# Fitting a helical minibinder to a MarR family regulator

A surface that mixes exposed hydrophobic side chains with clusters of arginine poses a double problem: a binder has to cover the greasy patches while accommodating the positive charge beside them. Here that surface belonged to a MarR family winged helix-turn-helix transcriptional regulator from Algihabitans, and the binder had 68 residues in four helices.

Target sequence: MVSVPHSTAQLAESDIAFEALTGRDGIGAKLRDAHRAYNRLLQARLTEEGVTLGMWYFLCALWQEDGISQRELSRRVGTMEPTTVSALAHMERRGLVQRERDPMDQRRRVVRLTRQGKMLRGRLQPLQAQLEEPARLGLSDNEAAQFLHLLDRVTDGLEEGAATEAE

Starting binder: LKEAYYAFFGATPEDLEDDRIRRHVEAFEAFAARGLEAFARSHGRPPASPRERADFLQDVAMLHMRLH

Folding the sequences together gives this model.
């Protein structure tokens, strides 16, 4: 029997995901709470430039490599293509990106930053490092480095467990 | 709930003229409504403050973009 994703399976997966968002104890809750606090500060700074958090993820990807397809952009951000299409439409109307035909493949569209989108890089890309400054977080440099290492180990452990259960 | 979608994705009401975007907004609204119900079940109450509500709906939007 071949299992195919459909609306019923998506609803069950959504219920599980919502429990993760509402949990109150443990490593998962701490990661969620820290991420929320981080995003609140990030959003406050992005708002000064008329940028939303949803746009931020796409801008970061394009600042690393401009001129990639919508499908590749979705893959790099980790979003489904309908979300990418909607986000790019908003950003294009804001004058931050434009979609062009790929000269190597006329059926393919690539996404490029406009001049305005490139100029935002200087003001916005440093925000991540500024928000993560160890002293700002009440951490020594050594504590921050160890924390990053421990987060990597937690991530690795969770990914290994997920692969085992998928079998 | 449209307002939370607009705030996170940078959309405006004019975007609803595009059927693909309208469907995406409607899917988000249904998703967020279930999220608020899950919040209420877990906490025994709806979000108590504008900050708590905004934080939760932002998490929901981030989850939505990865699932839909």
């Amino acid at each position: 029997m071949v299992s195919v994703p459909h609306s019923t399976a998506q609803l069950a997966e959504s219920d599980i995901a919502f429990e993760a968002l509402t949990g109150r104890d443990g490593i998962g809750a701490k990661l969620r709470d820290a991420h929320r606090a981080y995003n609140r500060l990030l959003q406050a700074r992005l708002t000064e430039e008329g940028v939303t958090l949803g746009m931020w993820y796409f801008l970061c990807a394009l600042w690393q490599e401009d001129g990639i397809s919508q499908r590749e952009l979705s893959r790099r951000v980790g979003t489904m293509e309908p979300t990418t299409v909607s986000a790019l439409a908003h950003m294009e109307r804001r004058g931050l990106v434009q979609r062009e035909r790929d000269p190597m493949d006329q059926r393919r569209r690539v996404v490029r930053l406009t001049r305005q989108g490139k100029m935002l890089r200087g003001r916005l890309q440093p925000l991540q490092a500024q928000l993560e400054e160890p002293a700002r977080l009440g951490l020594s440099d050594n504590e921050a480095a160890q924390f990053l290492h421990l987060l990597d180990r937690v991530t690795d452990g969770l990914e290994e467990g997920a692969a085992t259960e998928a079998e | 709930l449209k307002e939370a979608y607009y705030a996170f994705f940078g959309a405006t009401p004019e975007d609803l003229e595009d059927d693909r975007i309208r469907r995406h907004v409607e899917a988000f609204e249904a998703f967020a409504a279930r999220g608020l119900e899950a919040f209420a079940r877990s906490h025994g109450r709806p979000p108590a403050s504008p900050r708590e509500r905004a934080d939760f709906l932002q998490d929901v939007a981030m989850l939505h973009m990865r699932l839909h």

However plausible, all structures and binding effects described here were computed, not measured. Each step edited the best design so far, and only predicted improvements were carried forward.

## Helices 3 and 4 and the target's arginines

According to the structural model, H24S+D59S decreased binding. The binder's His24 had hydrogen-bonded to target Thr83, while its Asp59 had rested against target Leu21 and formed a salt bridge with Arg36. Serine may have been too short for either job, but the variant could not be placed reliably, and neither edit could be blamed alone.

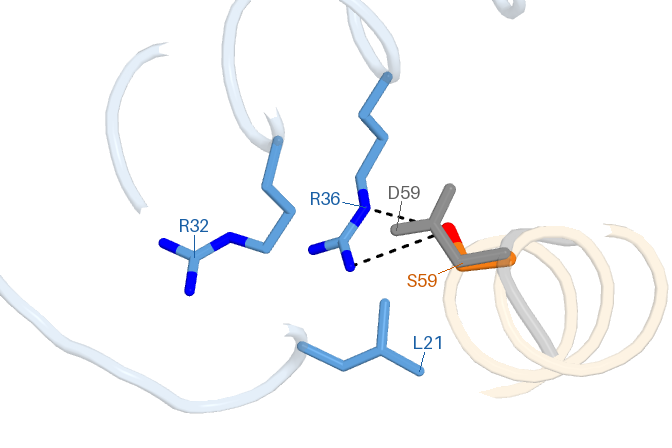
D59S is shown with target Leu21, Arg32 and Arg36, with the old side chain gray, the new one orange and the target's residues blue. In every panel, a dashed line is a polar contact in that particular model; the text counts only contacts that most of the models share.

With H43Y+Q58R in place, predicted binding rose, and both edits were kept. Binder Tyr43 preserved histidine's packing against target Thr22 and Arg24 and added a hydrogen bond to the Thr22 backbone. Binder Arg58 retained glutamine's contact with target Leu53 and also reached Asn39 and Arg40. The added contacts may have outweighed the cost of bringing two arginines together.

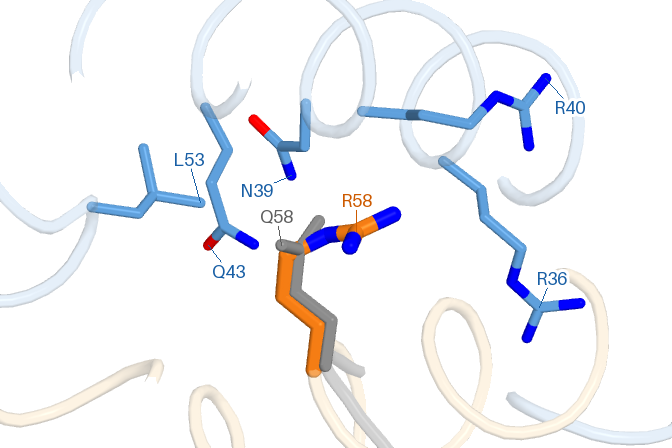
Q58R is shown among target Arg36, Asn39, Arg40, Gln43 and Leu53.

The R51A variant, modelled with the target, seemed no different as a binder. Binder Arg51 had leaned on target Arg40, whereas alanine made no lasting contact. Lost packing and relieved repulsion perhaps cancelled.

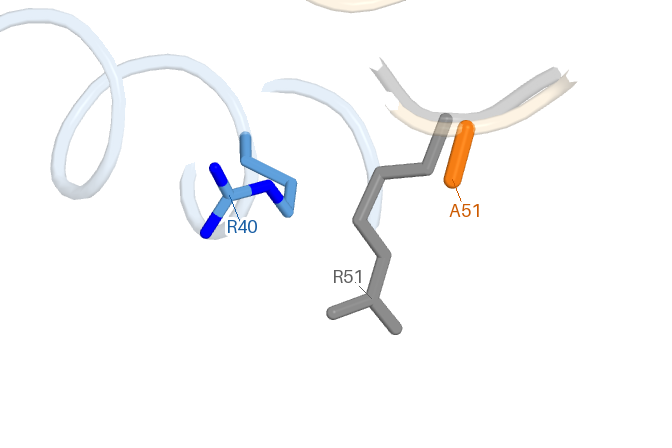
R51A is shown beside target Arg40.

G35E+D55N appeared detrimental to predicted binding. Binder Gly35 had only grazed target Phe18, and glutamate found no stable partner. Neutral Asn55 gave up the binder's salt bridge to target Arg40, and binder Phe31, Arg34 and Ala38 came away from target Phe18. Either loss could have mattered.

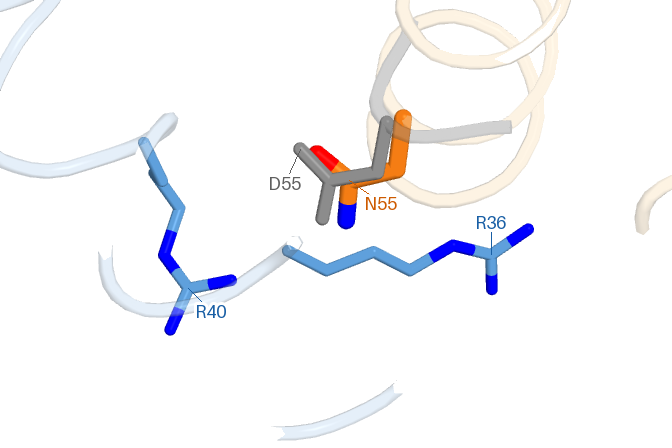
D55N is shown with target Arg36 and Arg40.

## Backbone contacts from helices 1 and 4

The computed result for F8N+T12E was a setback. Binder Phe8 had covered target Leu53 and Gly54 while its backbone hydrogen-bonded to Thr52 and Gly54. Asparagine kept only the Gly54 bond. Binder Glu12 gained a salt bridge to target Arg93, so losing the aromatic ring seemed the likelier cause.

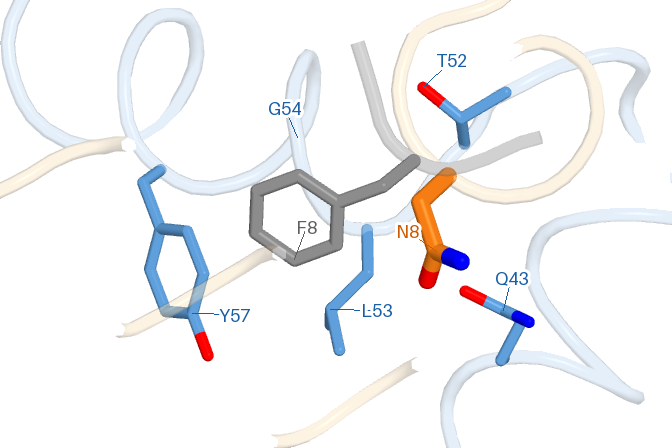
F8N is shown with target Gln43, Thr52, Leu53, Gly54 and Tyr57.

For the binder carrying A7S+M65P, predicted association was strongly disfavored relative to the best design so far. Binder Ala7 had been peripheral, but Met65 had nestled against target Thr79 and Thr83 and shared a backbone hydrogen bond with Met80. Proline lacks an amide hydrogen and distorts helices, which made it the natural suspect, although no dependable structure emerged to check this.

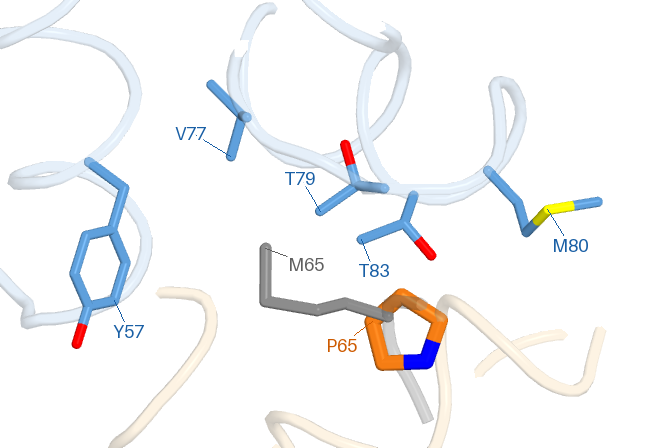
M65P is shown with target Tyr57, Val77, Thr79, Met80 and Thr83.

In the model, A7G left binding essentially unaffected. Both residues merely skirted target Gln43 and Thr52, suggesting that the methyl group contributed little.

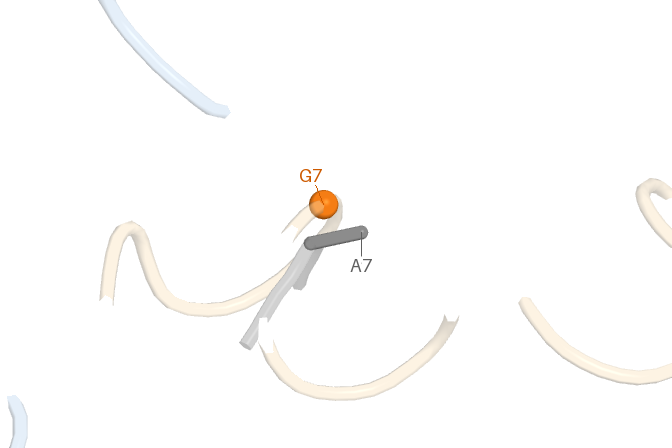
A7G is shown alone, with no target residue near enough to draw.

## Around the target's N-terminal helix

With L63A+R66K in place, predicted binding stayed level. Alanine surrendered most of binder Leu63's packing against target Ala17 and Leu21, while lysine, like arginine, only brushed target Gly78 and Met80. New contacts with target Arg93 and Arg94 elsewhere may have compensated.

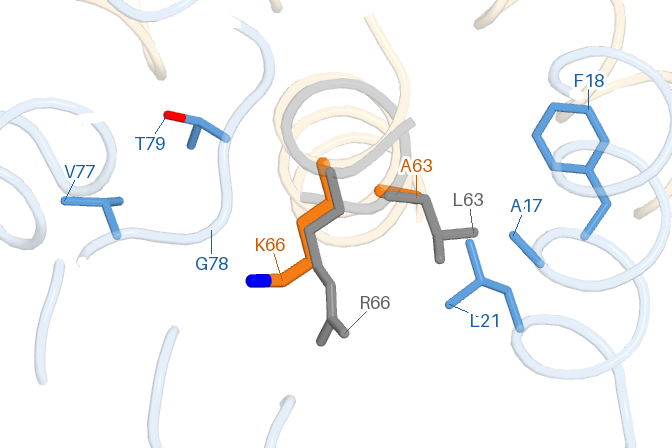
L63A+R66K is shown with target Ala17, Phe18, Leu21, Val77, Gly78 and Thr79.

Modelled in the complex, the Y43L variant seemed to bind about equally well. Leucine still lay against target Arg24, but binder positions 42 and 43 both lost their hydrogen bonds to the target's Thr22 backbone. Those bonds were apparently dispensable, a caution against crediting the earlier gain to tyrosine's hydrogen bond.

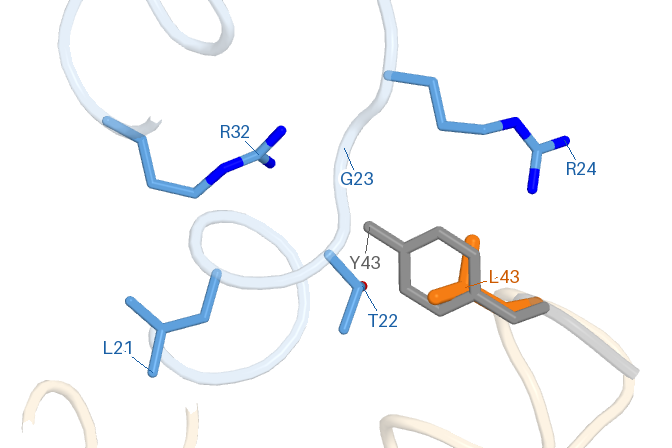
Y43L is shown with target Leu21, Thr22, Gly23, Arg24 and Arg32.

L67E appeared inconsequential for computed binding. Binder Leu67 had hardly reached target Glu13 and Met80, and glutamate stayed similarly marginal near target Ala17 and Met80. This rim position seemed to tolerate charge.

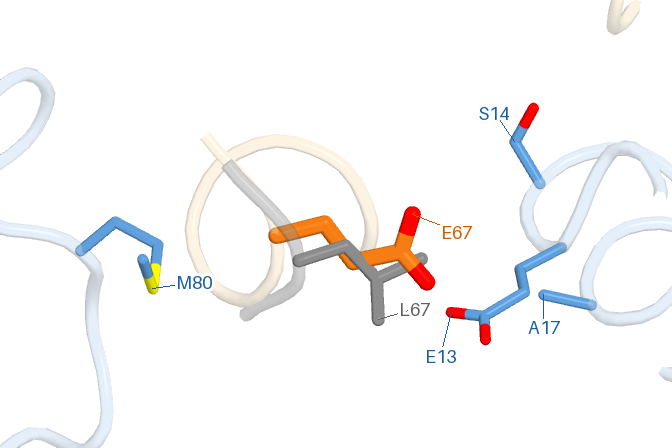
L67E is shown with target Glu13, Ser14, Ala17 and Met80.

R34A+R58K amounted to a predicted setback. Binder Ala34 still contacted target Phe18, but Lys58 lost arginine's packing against target Asn39, Arg40 and Leu53, only skimming Gln43 and Leu53. Since lysine kept the charge, arginine's reach and flat guanidinium group may have mattered, though the edits were not separated.

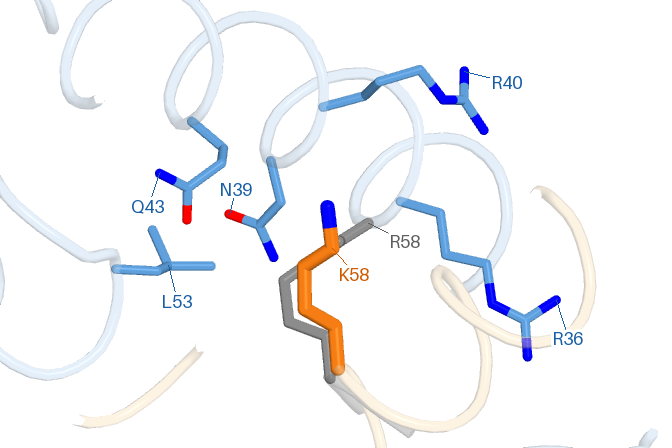
R58K is shown among target Arg36, Asn39, Arg40, Gln43 and Leu53.

For the binder carrying Y43H+F56V, modelled association was disfavored relative to the best design so far. Histidine made only glancing contact with target Thr22 and Arg24, and valine no longer covered target Leu21 and Thr22 as binder Phe56 had. Shrinking both side chains probably left this patch underpacked.

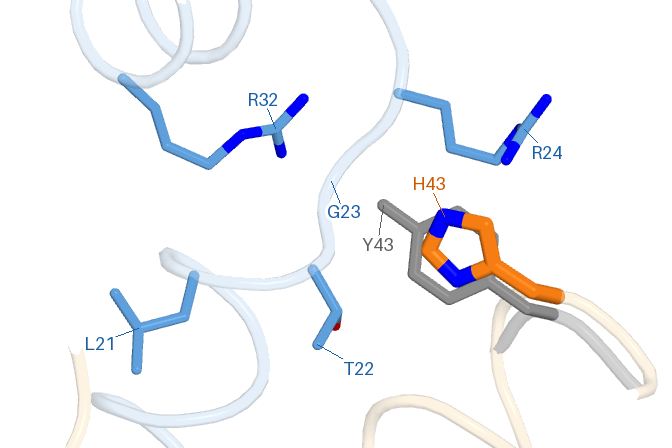
Y43H is shown with target Leu21, Thr22, Gly23, Arg24 and Arg32.

## The target helices bearing Thr83 and Arg40

According to the structural model, H24Q increased binding, and the edit was kept. Glutamine retained histidine's contact with target Pro82 but not its hydrogen bond to Thr83. Elsewhere, binder Tyr5 gained packing and a hydrogen bond with target His90, and the binder's Gly10 backbone bonded to target Arg94. The benefit may therefore have come from a shift in how the binder sat.

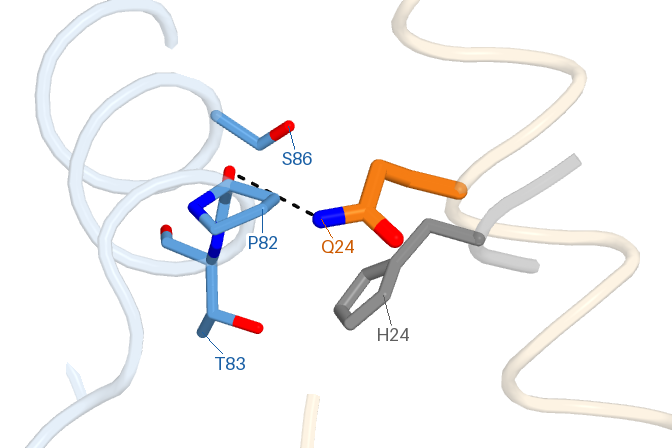
H24Q is shown with target Pro82, Thr83 and Ser86.

With D55I in place, predicted binding fell sharply. Isoleucine still touched target Arg36 but could not form aspartate's salt bridge with Arg40. Binder Arg51 and Arg58 also lost contact with target Arg40 and Gln43, respectively. Together with the asparagine variant, this single edit suggested that a negative charge held the arginine-rich region together.

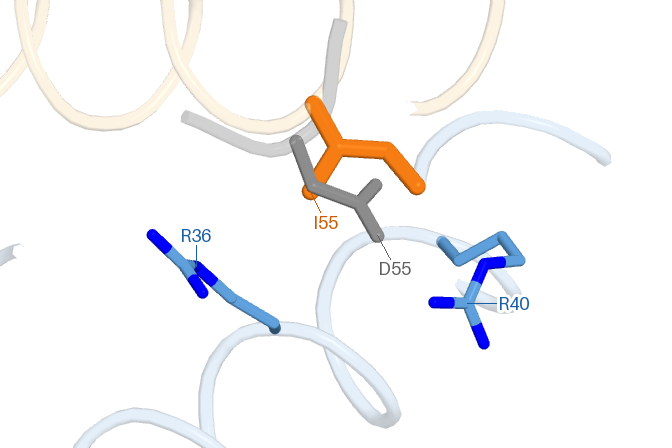
D55I is shown with target Arg36 and Arg40.

## Helix 1, its neighboring loop and the end of helix 4

The T12E+H64F variant, modelled with the target, seemed a stronger binder, and both edits were kept. Before and after, binder positions 12 and 64 scarcely reached target Arg93 and Thr83, respectively, and Glu12 formed no salt bridge this time. Binder Gln24 and Phe39 gained packing against target Ser86 and Thr22, but other packing disappeared. The contacts did not clearly explain the gain.

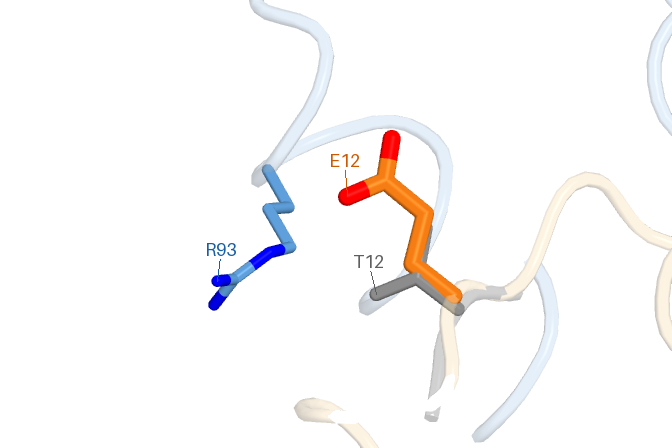
T12E is shown beside target Arg93.

F8Y appeared severely detrimental to predicted binding. Tyrosine kept phenylalanine's contacts with target Thr52, Leu53 and Gly54, so these offered no explanation. Farther away, binder Glu14 lost its salt bridge to target Arg93, and binder Gln24 left target Ser86. Accommodating the hydroxyl may have nudged the whole binder.

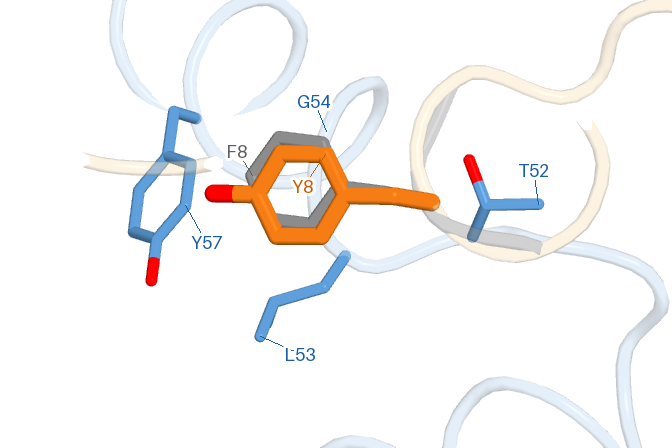
F8Y is shown with target Thr52, Leu53, Gly54 and Tyr57.

## The whole interface

The best design overall carried T12E+H24Q+H43Y+Q58R+H64F. It was predicted to bind far better than the starting binder, and its interface was modelled with confidence.

Final binder: LKEAYYAFFGAEPEDLEDDRIRRQVEAFEAFAARGLEAFARSYGRPPASPRERADFLRDVAMLFMRLH

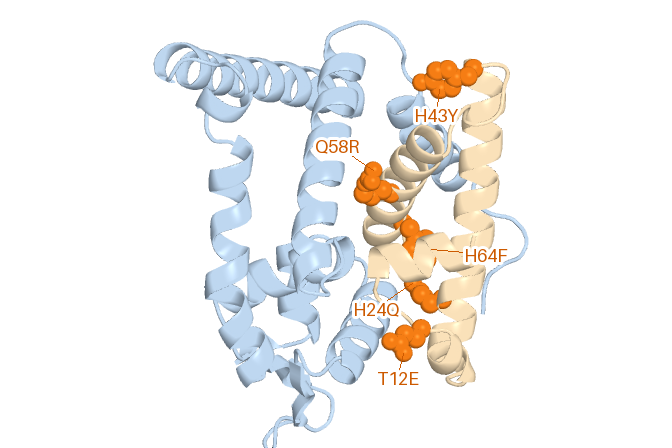
The final complex is shown with the target pale blue, the binder pale orange and the side chains changed from the start as orange spheres.

The predictions most clearly favored phenylalanine at binder position 8, against target Leu53 and Gly54, and aspartate at binder position 55, paired with target Arg40. They also preferred glutamine to histidine at binder position 24, which in the final model hydrogen-bonded to target Thr83 again. Paired edits gave less direct support to the binder's long Arg58, acidic Asp59, hydrophobic Phe56 and Met65, and the combination of Glu12 with Phe64. Tyrosine or leucine served at binder position 43, and positions 7, 51, 63, 66 and 67 each tolerated a substitution.

The models argued against neutralizing binder Asp55, putting asparagine or even tyrosine at position 8 and, less certainly, placing proline at position 65. Overall, they favored well-fitted nonpolar side chains over the target's hydrophobic patches, with carboxylates positioned to meet its arginines.